Side-chain substitutions in a nanobody directed at an anti-sigma factor antagonist

The starting design is a nanobody that sits against a largely helical surface of its target, an anti-sigma factor antagonist from Actinomycetes. All structures and binding effects described here come from computation rather than experiment.

Target sequence: MGGYELAFTMRERVAGGAITIELVGEIDILAEQQLGPRIEALAGRCRADLVIDLRGVTFLDASGLRLLLRARNRAVRCGGRLRVVRGGPRVTKVFRVVQLEAAFSWLDAPPGTGVPCGPRDGSVPA

Starting nanobody: QVQLQESGGGSVQAGGSLKLSCAASGRSFNFDIRGWFRQAPGQDREFVATIFLDGEPFYADSVKGRFTISRDNAKNTGYLQMNSLKPEDTAVYYCAAYRLSGSSSFLEYGYWGQGTQVTVSS

Modelled complex:
């Protein structure tokens, strides 16, 4: 499903020890049904370090919130974590309206590749 | 207009239990999300629990295992069963309910109750 403009797509990439899942488009009940099983499988890996990137999301409803909460709970239960790259203002407002923003750990951008480069040995990136 | 009214608050000794109810009045429709929040004196309002229309719940870490959120969609009522209560659970408890627009980007704000006092003595 996808490879061209659709209601939603999902892309996975590995960067910096984390699996980043880029979500694009409208994340509603159909997206939860079609993408949910894969996202929950990734979250259920032992000590998974999962990042969900909402920057390409144009619409998020209760089903999208439920998908994210299920993934968070599964990652934590399996000894891992879930972090979320903040999407646009409308998407962020959904979390604020229902007061679930504090339920997630937020990033402004996904983790970069090769972050522990030579000039900044041993520390987190600046 | 829809109004939410909490009930079931009160005073209890540490280790005790209370069950809060949140009834909606006015024109009824199923809410996508119901939640419970609390506020102790001098503190910010704190998330306690939320429950989706299908019954899937989520809890703050501080109450997980002790509190159970539920909903009865036919009665348009939400509940919070609070067991193993501790003095730090003392707060005014507020219920909230939200309806999010389906395929639209237009969001409806939530509805809030006036709060019910829960006091837990050591």
């Amino acid at each position: 499903m996808g490879g061209y403009e659709l209601a939603f797509t999902m892309r996975e990439r590995v960067a910096g020890g984390a699996i980043t899942i880029e979500l694009v488009g409208e994340i509603d009940i159909l997206a939860e049904q079609q993408l949910g099983p894969r996202i929950e499988a990734l979250a259920g890996r032992c000590r998974a370090d999962l990042v969900i990137d909402l920057r390409g999301v144009t619409f998020l409803d209760a089903s999208g919130l439920r998908l994210l909460l299920r993934a968070r709970n599964r990652a934590v239960r399996c000894g891992g974590r879930l972090r979320v790259v903040r999407g646009g203002p409308r998407v962020t407002k959904v979390f604020r309206v229902v007061q679930l923003e504090a339920a997630f750990s937020w990033l402004d951008a996904p983790p970069g590749t090769g972050v522990p480069c030579g000039p900044r040995d041993g520390s987190v990136p600046a | 207009q829809v109004q939410l009214q909490e009930s079931g608050g009160g005073s209890v000794q540490a280790g005790g239990s209370l069950k809060l109810s949140c009834a909606a009045s006015g024109r009824s429709f199923n809410f996508d999300i119901r939640g419970w929040f609390r506020q102790a004196p001098g503190q910010d309002r704190e998330f306690v629990a939320t429950i989706f229309l299908d019954g899937e719940p989520f809890y703050a870490d501080s109450v997980k295992g002790r509190f159970t959120i539920s909903r009865d969609n036919a009665k348009n009522t939400g509940y919070l069963q609070m067991n193993s209560l501790k003095p730090e659970d003392t707060a005014v408890y507020y219920c909230a309910a939200y309806r999010l627009s389906g395929s639209s980007s237009f969001l409806e704000y939530g509805y809030w109750g006036q709060g019910t006092q829960v006091t837990v003595s050591s």

Residues are numbered sequentially along each chain, not by an antibody scheme. In the binder's second recognition loop (CDR2), Phe52 lies against target Ala62, Leu65, Arg66 and Leu69, and Phe58 against target Leu69, Arg70 and Asn73. Binder Asp54 and Glu56 form salt bridges with target Arg66 and Arg70, respectively. In CDR3, Tyr98 covers target Val97 and Val98, while the framework meets target Gln99 and Leu100. All substitutions are in the binder, and the starting design is the first running best.

Step 1. Per the model, changing phenylalanine 52 to leucine and phenylalanine 58 to methionine probably impairs recognition of the target severely. The variant cannot be placed reliably, so its contacts are unknown. Both CDR2 rings flank target Leu69 in the running best, and aliphatic replacements may lack the broad faces needed to cover this helix.

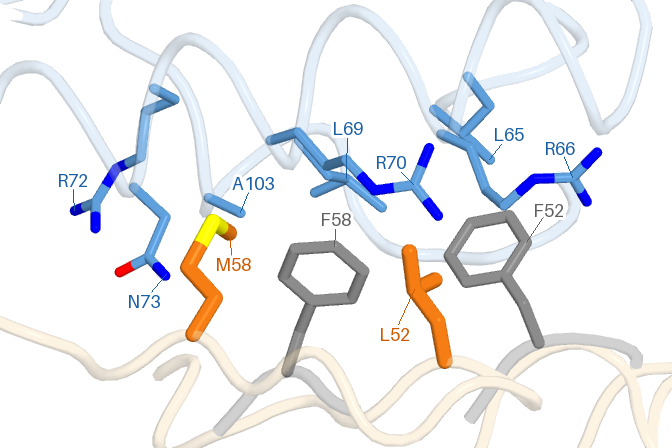
Phenylalanine 52 to leucine and phenylalanine 58 to methionine near target Leu65, Arg66, Leu69 and Arg70, with old side chains gray, new ones orange and target residues blue. In every panel, a dashed line is a polar contact in that particular model; only those that persist from model to model count as bonds in the text.

Step 2. With phenylalanine 52 to tyrosine and phenylalanine 58 to isoleucine in place, predicted binding falls steeply. Again no dependable arrangement emerges. A hydroxyl may be unwelcome near target Leu65 and Leu69, or isoleucine may fill the ring's space poorly, but the paired change cannot distinguish these explanations.

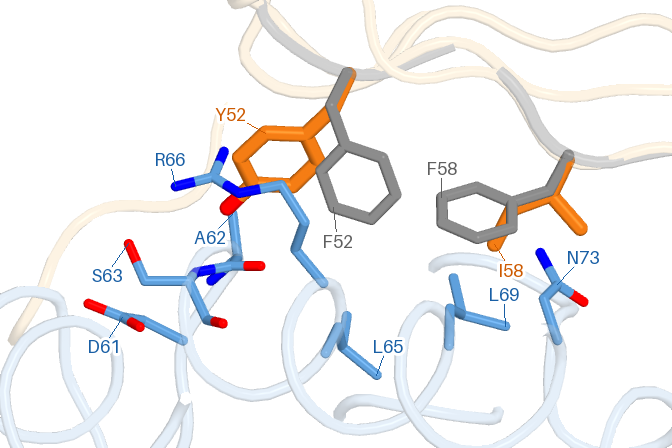
Phenylalanine 52 to tyrosine and phenylalanine 58 to isoleucine, overlaid on the earlier pose beside target Ala62, Leu65, Arg66 and Leu69.

Step 3. For phenylalanine 106 to arginine with glutamate 108 to tryptophan, the computed binding outlook is strongly positive. In CDR3, Phe106 has no stable partner and Glu108 only grazes target Val97. Now Arg106 forms a salt bridge with target Glu26 and rests on target Phe59, while Trp108 spreads across target Asp61, Ala62, Val94, Val97 and Val98. A large ring plausibly suits this mostly nonpolar patch better than a carboxylate does. Although binder Leu100 leaves target Ala62, the variant becomes the running best.

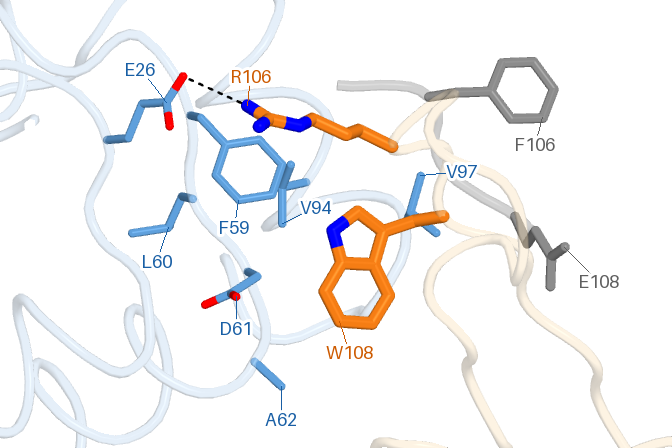
Phenylalanine 106 to arginine and glutamate 108 to tryptophan among target Glu26, Phe59, Ala62, Val94 and Val97.

Step 4. Once aspartate 54 is changed to threonine and arginine 106 to histidine, the modelled interaction is undermined. Thr54 merely brushes target Arg66, and His106 keeps target Phe59 but not Glu26. The loss of two salt bridges together may outweigh a new contact between binder Ile33 and target Val98. Neither substitution is kept.

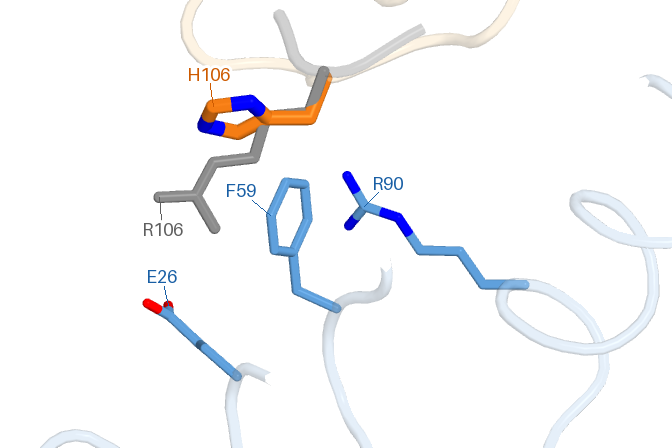
Arginine 106 to histidine beside target Glu26, Phe59 and Arg90.

Step 5. For the variant changing tyrosine 98 to proline and tryptophan 108 to tyrosine, predicted binding deteriorates sharply, and no trustworthy placement results. In the running best both rings cover target Val97 and Val98, and Tyr98 hydrogen-bonds to the latter's backbone. Proline may distort the base of CDR3, while tyrosine offers less surface than tryptophan.

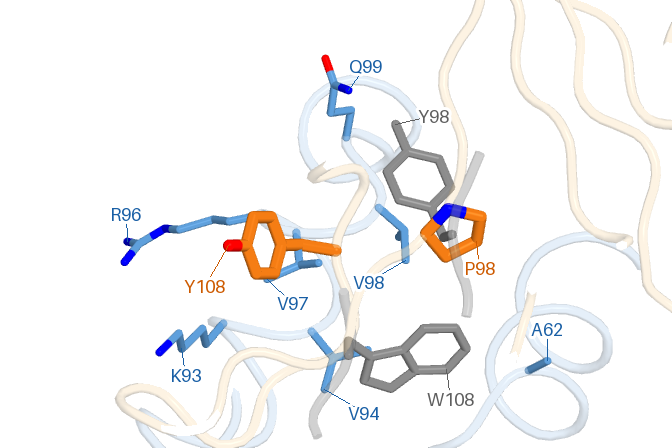
Tyrosine 98 to proline and tryptophan 108 to tyrosine, overlaid on the earlier pose near target Val94, Val97, Val98 and Gln99.

Step 6. Isoleucine 33 to lysine with tyrosine 59 to isoleucine is flagged by the model as probably far looser than the running best. The variant's position is uncertain. Beforehand, Ile33 in CDR1 touches target Ala62, whereas Tyr59 in CDR2 hardly reaches target Arg72. Placing a charge in nonpolar surroundings is one plausible cause.

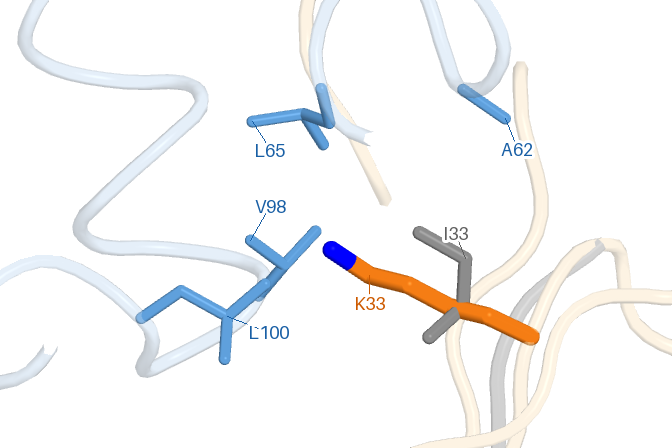
Isoleucine 33 to lysine, overlaid on the earlier pose near target Ala62, Leu65, Val98 and Leu100.

Step 7. Per the model, changing aspartate 32 to proline and isoleucine 33 to leucine probably enhances recognition. Binder residue 33 shifts from target Ala62 to Val98, while residue 32 remains at the margin of target Ala62. Leucine may fit the nonpolar patch better, and proline may stiffen CDR1. Both are carried forward.

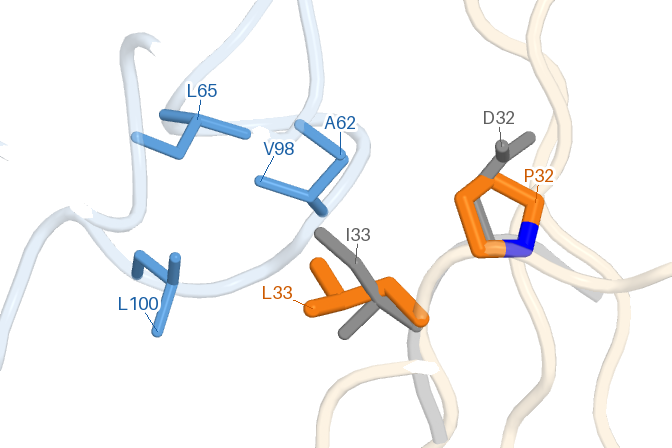
Aspartate 32 to proline and isoleucine 33 to leucine near target Ala62, Leu65, Val98 and Leu100.

Step 8. With phenylalanine 29 to leucine and tyrosine 98 to phenylalanine in place, predicted binding rises. Phe98 still covers target Val97 and Val98 but lacks the hydrogen bond that Tyr98 makes to target Gln99 in the preceding design. Residue 29, in CDR1, has no persistent contact in either form. The contacts do not explain the gain, but both substitutions join the running best.

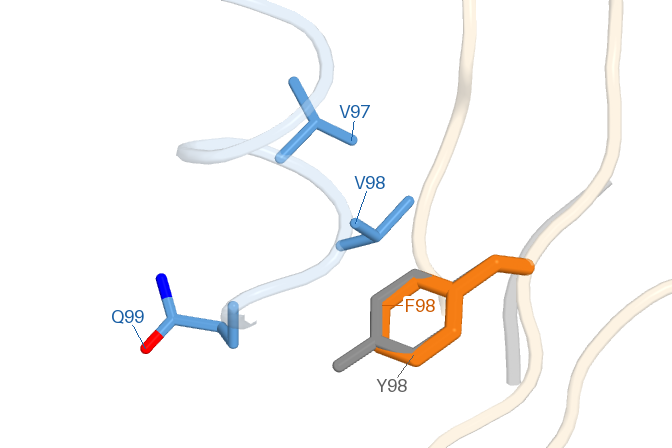
Tyrosine 98 to phenylalanine beside target Val97, Val98 and Gln99.

Step 9. For phenylalanine 52 to aspartate with leucine 100 to isoleucine, the computed binding outlook is strongly negative. Asp52 gains a salt bridge to target Arg66 but abandons target Ala62, Leu65 and Leu69, and binder Phe58 loses target Arg66 and Arg70. In CDR3, Ile100 keeps target Phe59 and adds target Asp61. An extra charge pair seems a poor exchange for nonpolar coverage.

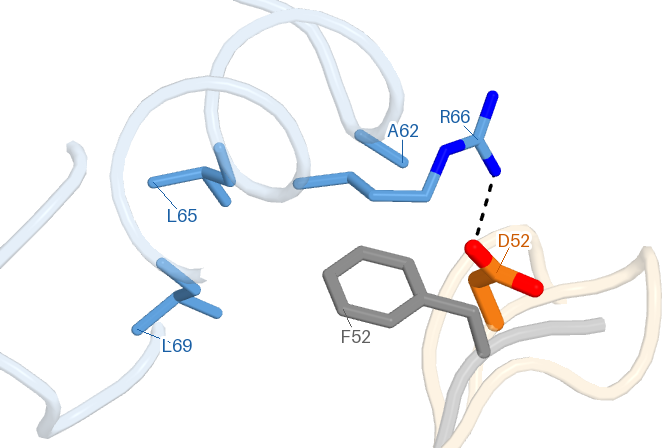
Phenylalanine 52 to aspartate against target Ala62, Leu65, Arg66 and Leu69.

Step 10. Once phenylalanine 58 is changed to leucine and leucine 100 to isoleucine, the modelled interaction is badly undermined. Where Phe58 spans target Arg66, Leu69, Arg70 and Asn73, leucine reaches only Leu69. Binder residue 100 moves from target Phe59 to Asp61, and the binder's own Asp61 loses its salt bridge to target Arg72. Reduced coverage of the helix probably contributes.

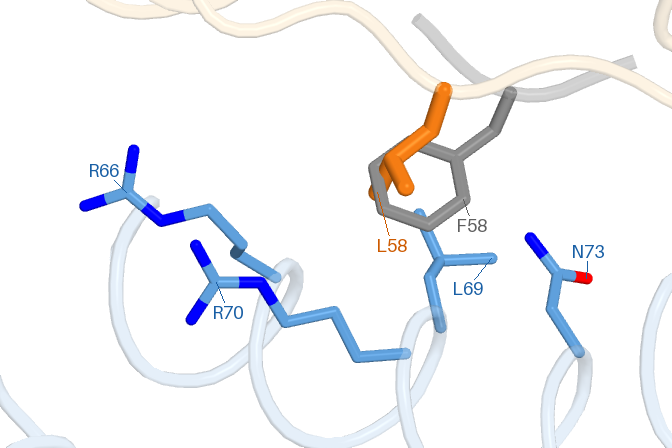
Phenylalanine 58 to leucine beside target Arg66, Leu69, Arg70 and Asn73.

Step 11. For the variant changing arginine 106 to isoleucine and glycine 110 to alanine, binding is expected to deteriorate. Ile106 touches target Phe59, Arg90, Val91 and Val94 but cannot pair with Glu26, and CDR3 residue 110 skims target Val97 as before. Wider contact does not ensure improvement, and the cost may lie in the lost charge or in glycine's lost flexibility.

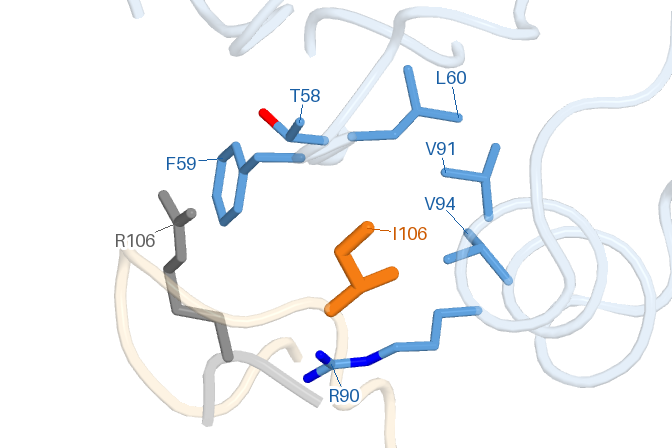
Arginine 106 to isoleucine near target Phe59, Arg90, Val91 and Val94, with the old binder overlaid on the new pose.

Step 12. Aspartate 54 to glutamate with phenylalanine 98 to leucine is predicted to be far looser than the running best. Glu54 preserves the salt bridge to target Arg66, but Leu98 holds target Val98 without Val97, and binder Asp61 parts from target Arg72. The missing ring is a likely, though not isolated, cause.

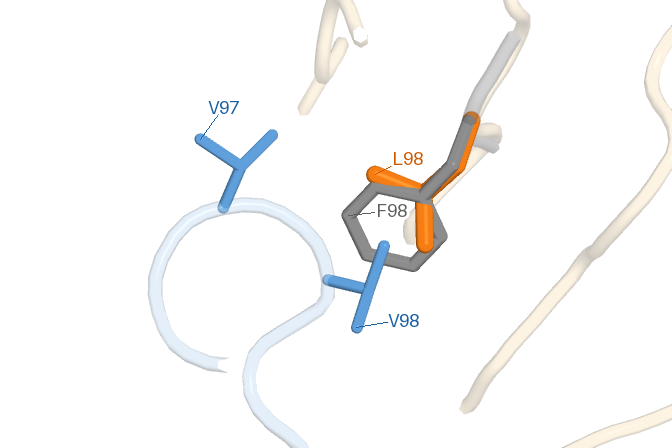
Phenylalanine 98 to leucine beside target Val97 and Val98.

Step 13. Per the model, changing phenylalanine 58 to methionine and arginine 106 to lysine probably impairs recognition greatly. Lys106 retains both target Glu26 and Phe59, whereas Met58 keeps target Leu69 and Arg70 but misses Arg66 and Asn73. This suggests that a flexible chain cannot stand in for the flat ring.

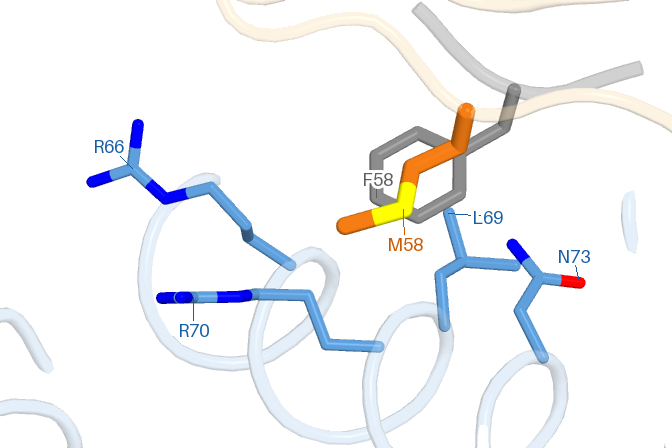
Phenylalanine 58 to methionine beside target Arg66, Leu69, Arg70 and Asn73.

Step 14. With proline 32 to aspartate and phenylalanine 58 to leucine in place, computed binding falls steeply. Residue 32 still meets target Ala62, but Leu58 touches only target Leu69 and Arg72. Binder Leu33 loses target Val98, and binder Glu56 its salt bridge to target Arg66. New contacts, including binder Thr50 against target Leu100, apparently do not compensate.

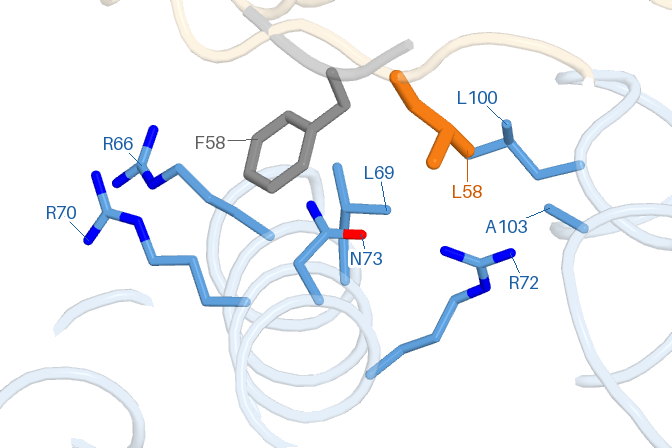
Phenylalanine 58 to leucine among target Arg66, Leu69, Arg70, Arg72 and Asn73.

Step 15. For threonine 50 to isoleucine with arginine 106 to tyrosine, the computed binding outlook is likely neutral. In CDR2, Thr50 scarcely reaches target Leu69, whereas Ile50 rests on target Leu100. Tyr106 gives up target Glu26 but lies against target Phe59 and Arg90. Added packing at either site may offset the lost salt bridge. The running best is unchanged.

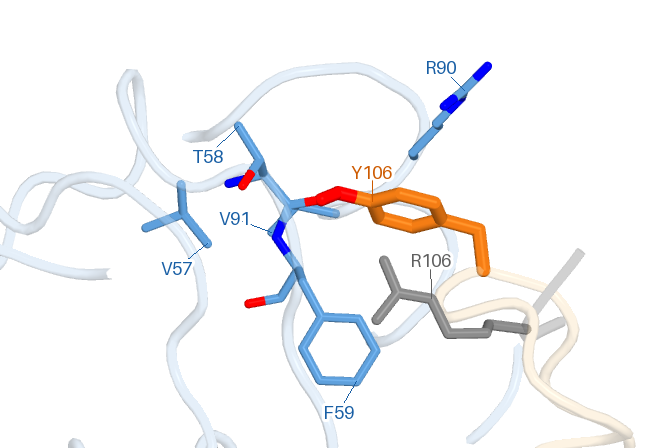
Arginine 106 to tyrosine near target Phe59, Arg90 and Val91, with the old binder overlaid on the new pose.

Step 16. Once proline 32 is changed to aspartate and tryptophan 108 to arginine, the modelled interaction is undermined. In the running best, Trp108 hydrogen-bonds to the backbone of target Leu60 and fills the patch between target Ala62, Leu65 and the valines. Arg108 only grazes target Val97. Residue 32 keeps target Ala62, but binder Leu33 again loses target Val98. Binder Leu100 shifts from target Phe59 to Ala62 and Val98, perhaps partly covering the vacated surface.

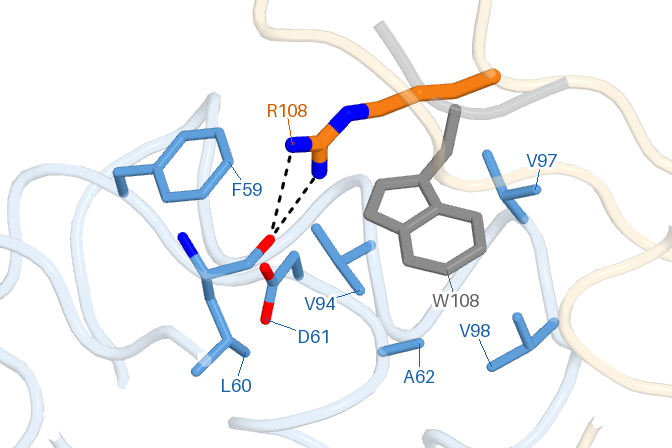
Tryptophan 108 to arginine among target Leu60, Asp61, Ala62, Val94, Val97 and Val98.

The best design overall comes from step 8 and is predicted to bind far better than the start. It carries Leu29, Pro32, Leu33, Phe98, Arg106 and Trp108.

Final nanobody: QVQLQESGGGSVQAGGSLKLSCAASGRSLNFPLRGWFRQAPGQDREFVATIFLDGEPFYADSVKGRFTISRDNAKNTGYLQMNSLKPEDTAVYYCAAFRLSGSSSRLWYGYWGQGTQVTVSS

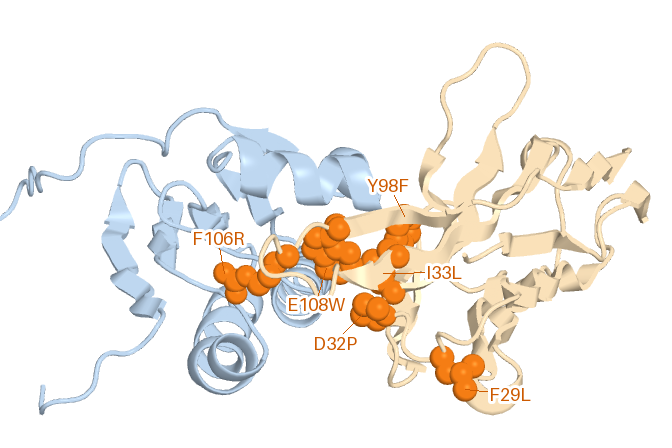
The final complex, with the target pale blue, the binder pale orange and the side chains that differ from the start as orange spheres.

The predictions favor aromatic rings on the target's nonpolar helical surfaces, although paired substitutions make each assignment an inference. Binder Phe52 and Phe58 cover the helix around target Leu69, while binder Phe98 and Trp108 cover target Val97 and Val98, supported by Pro32 and Leu33 in CDR1. Around this core, acidic binder residues 54, 56 and 61 meet the target's arginines. At binder position 106, arginine suits target Glu26 and Phe59, though tyrosine does about as well when accompanied by Ile50. The predictions disfavor non-aromatic replacements for the core rings, charge at binder positions 33, 52 or 108, and removal of the salt bridges at 54 and 106 together.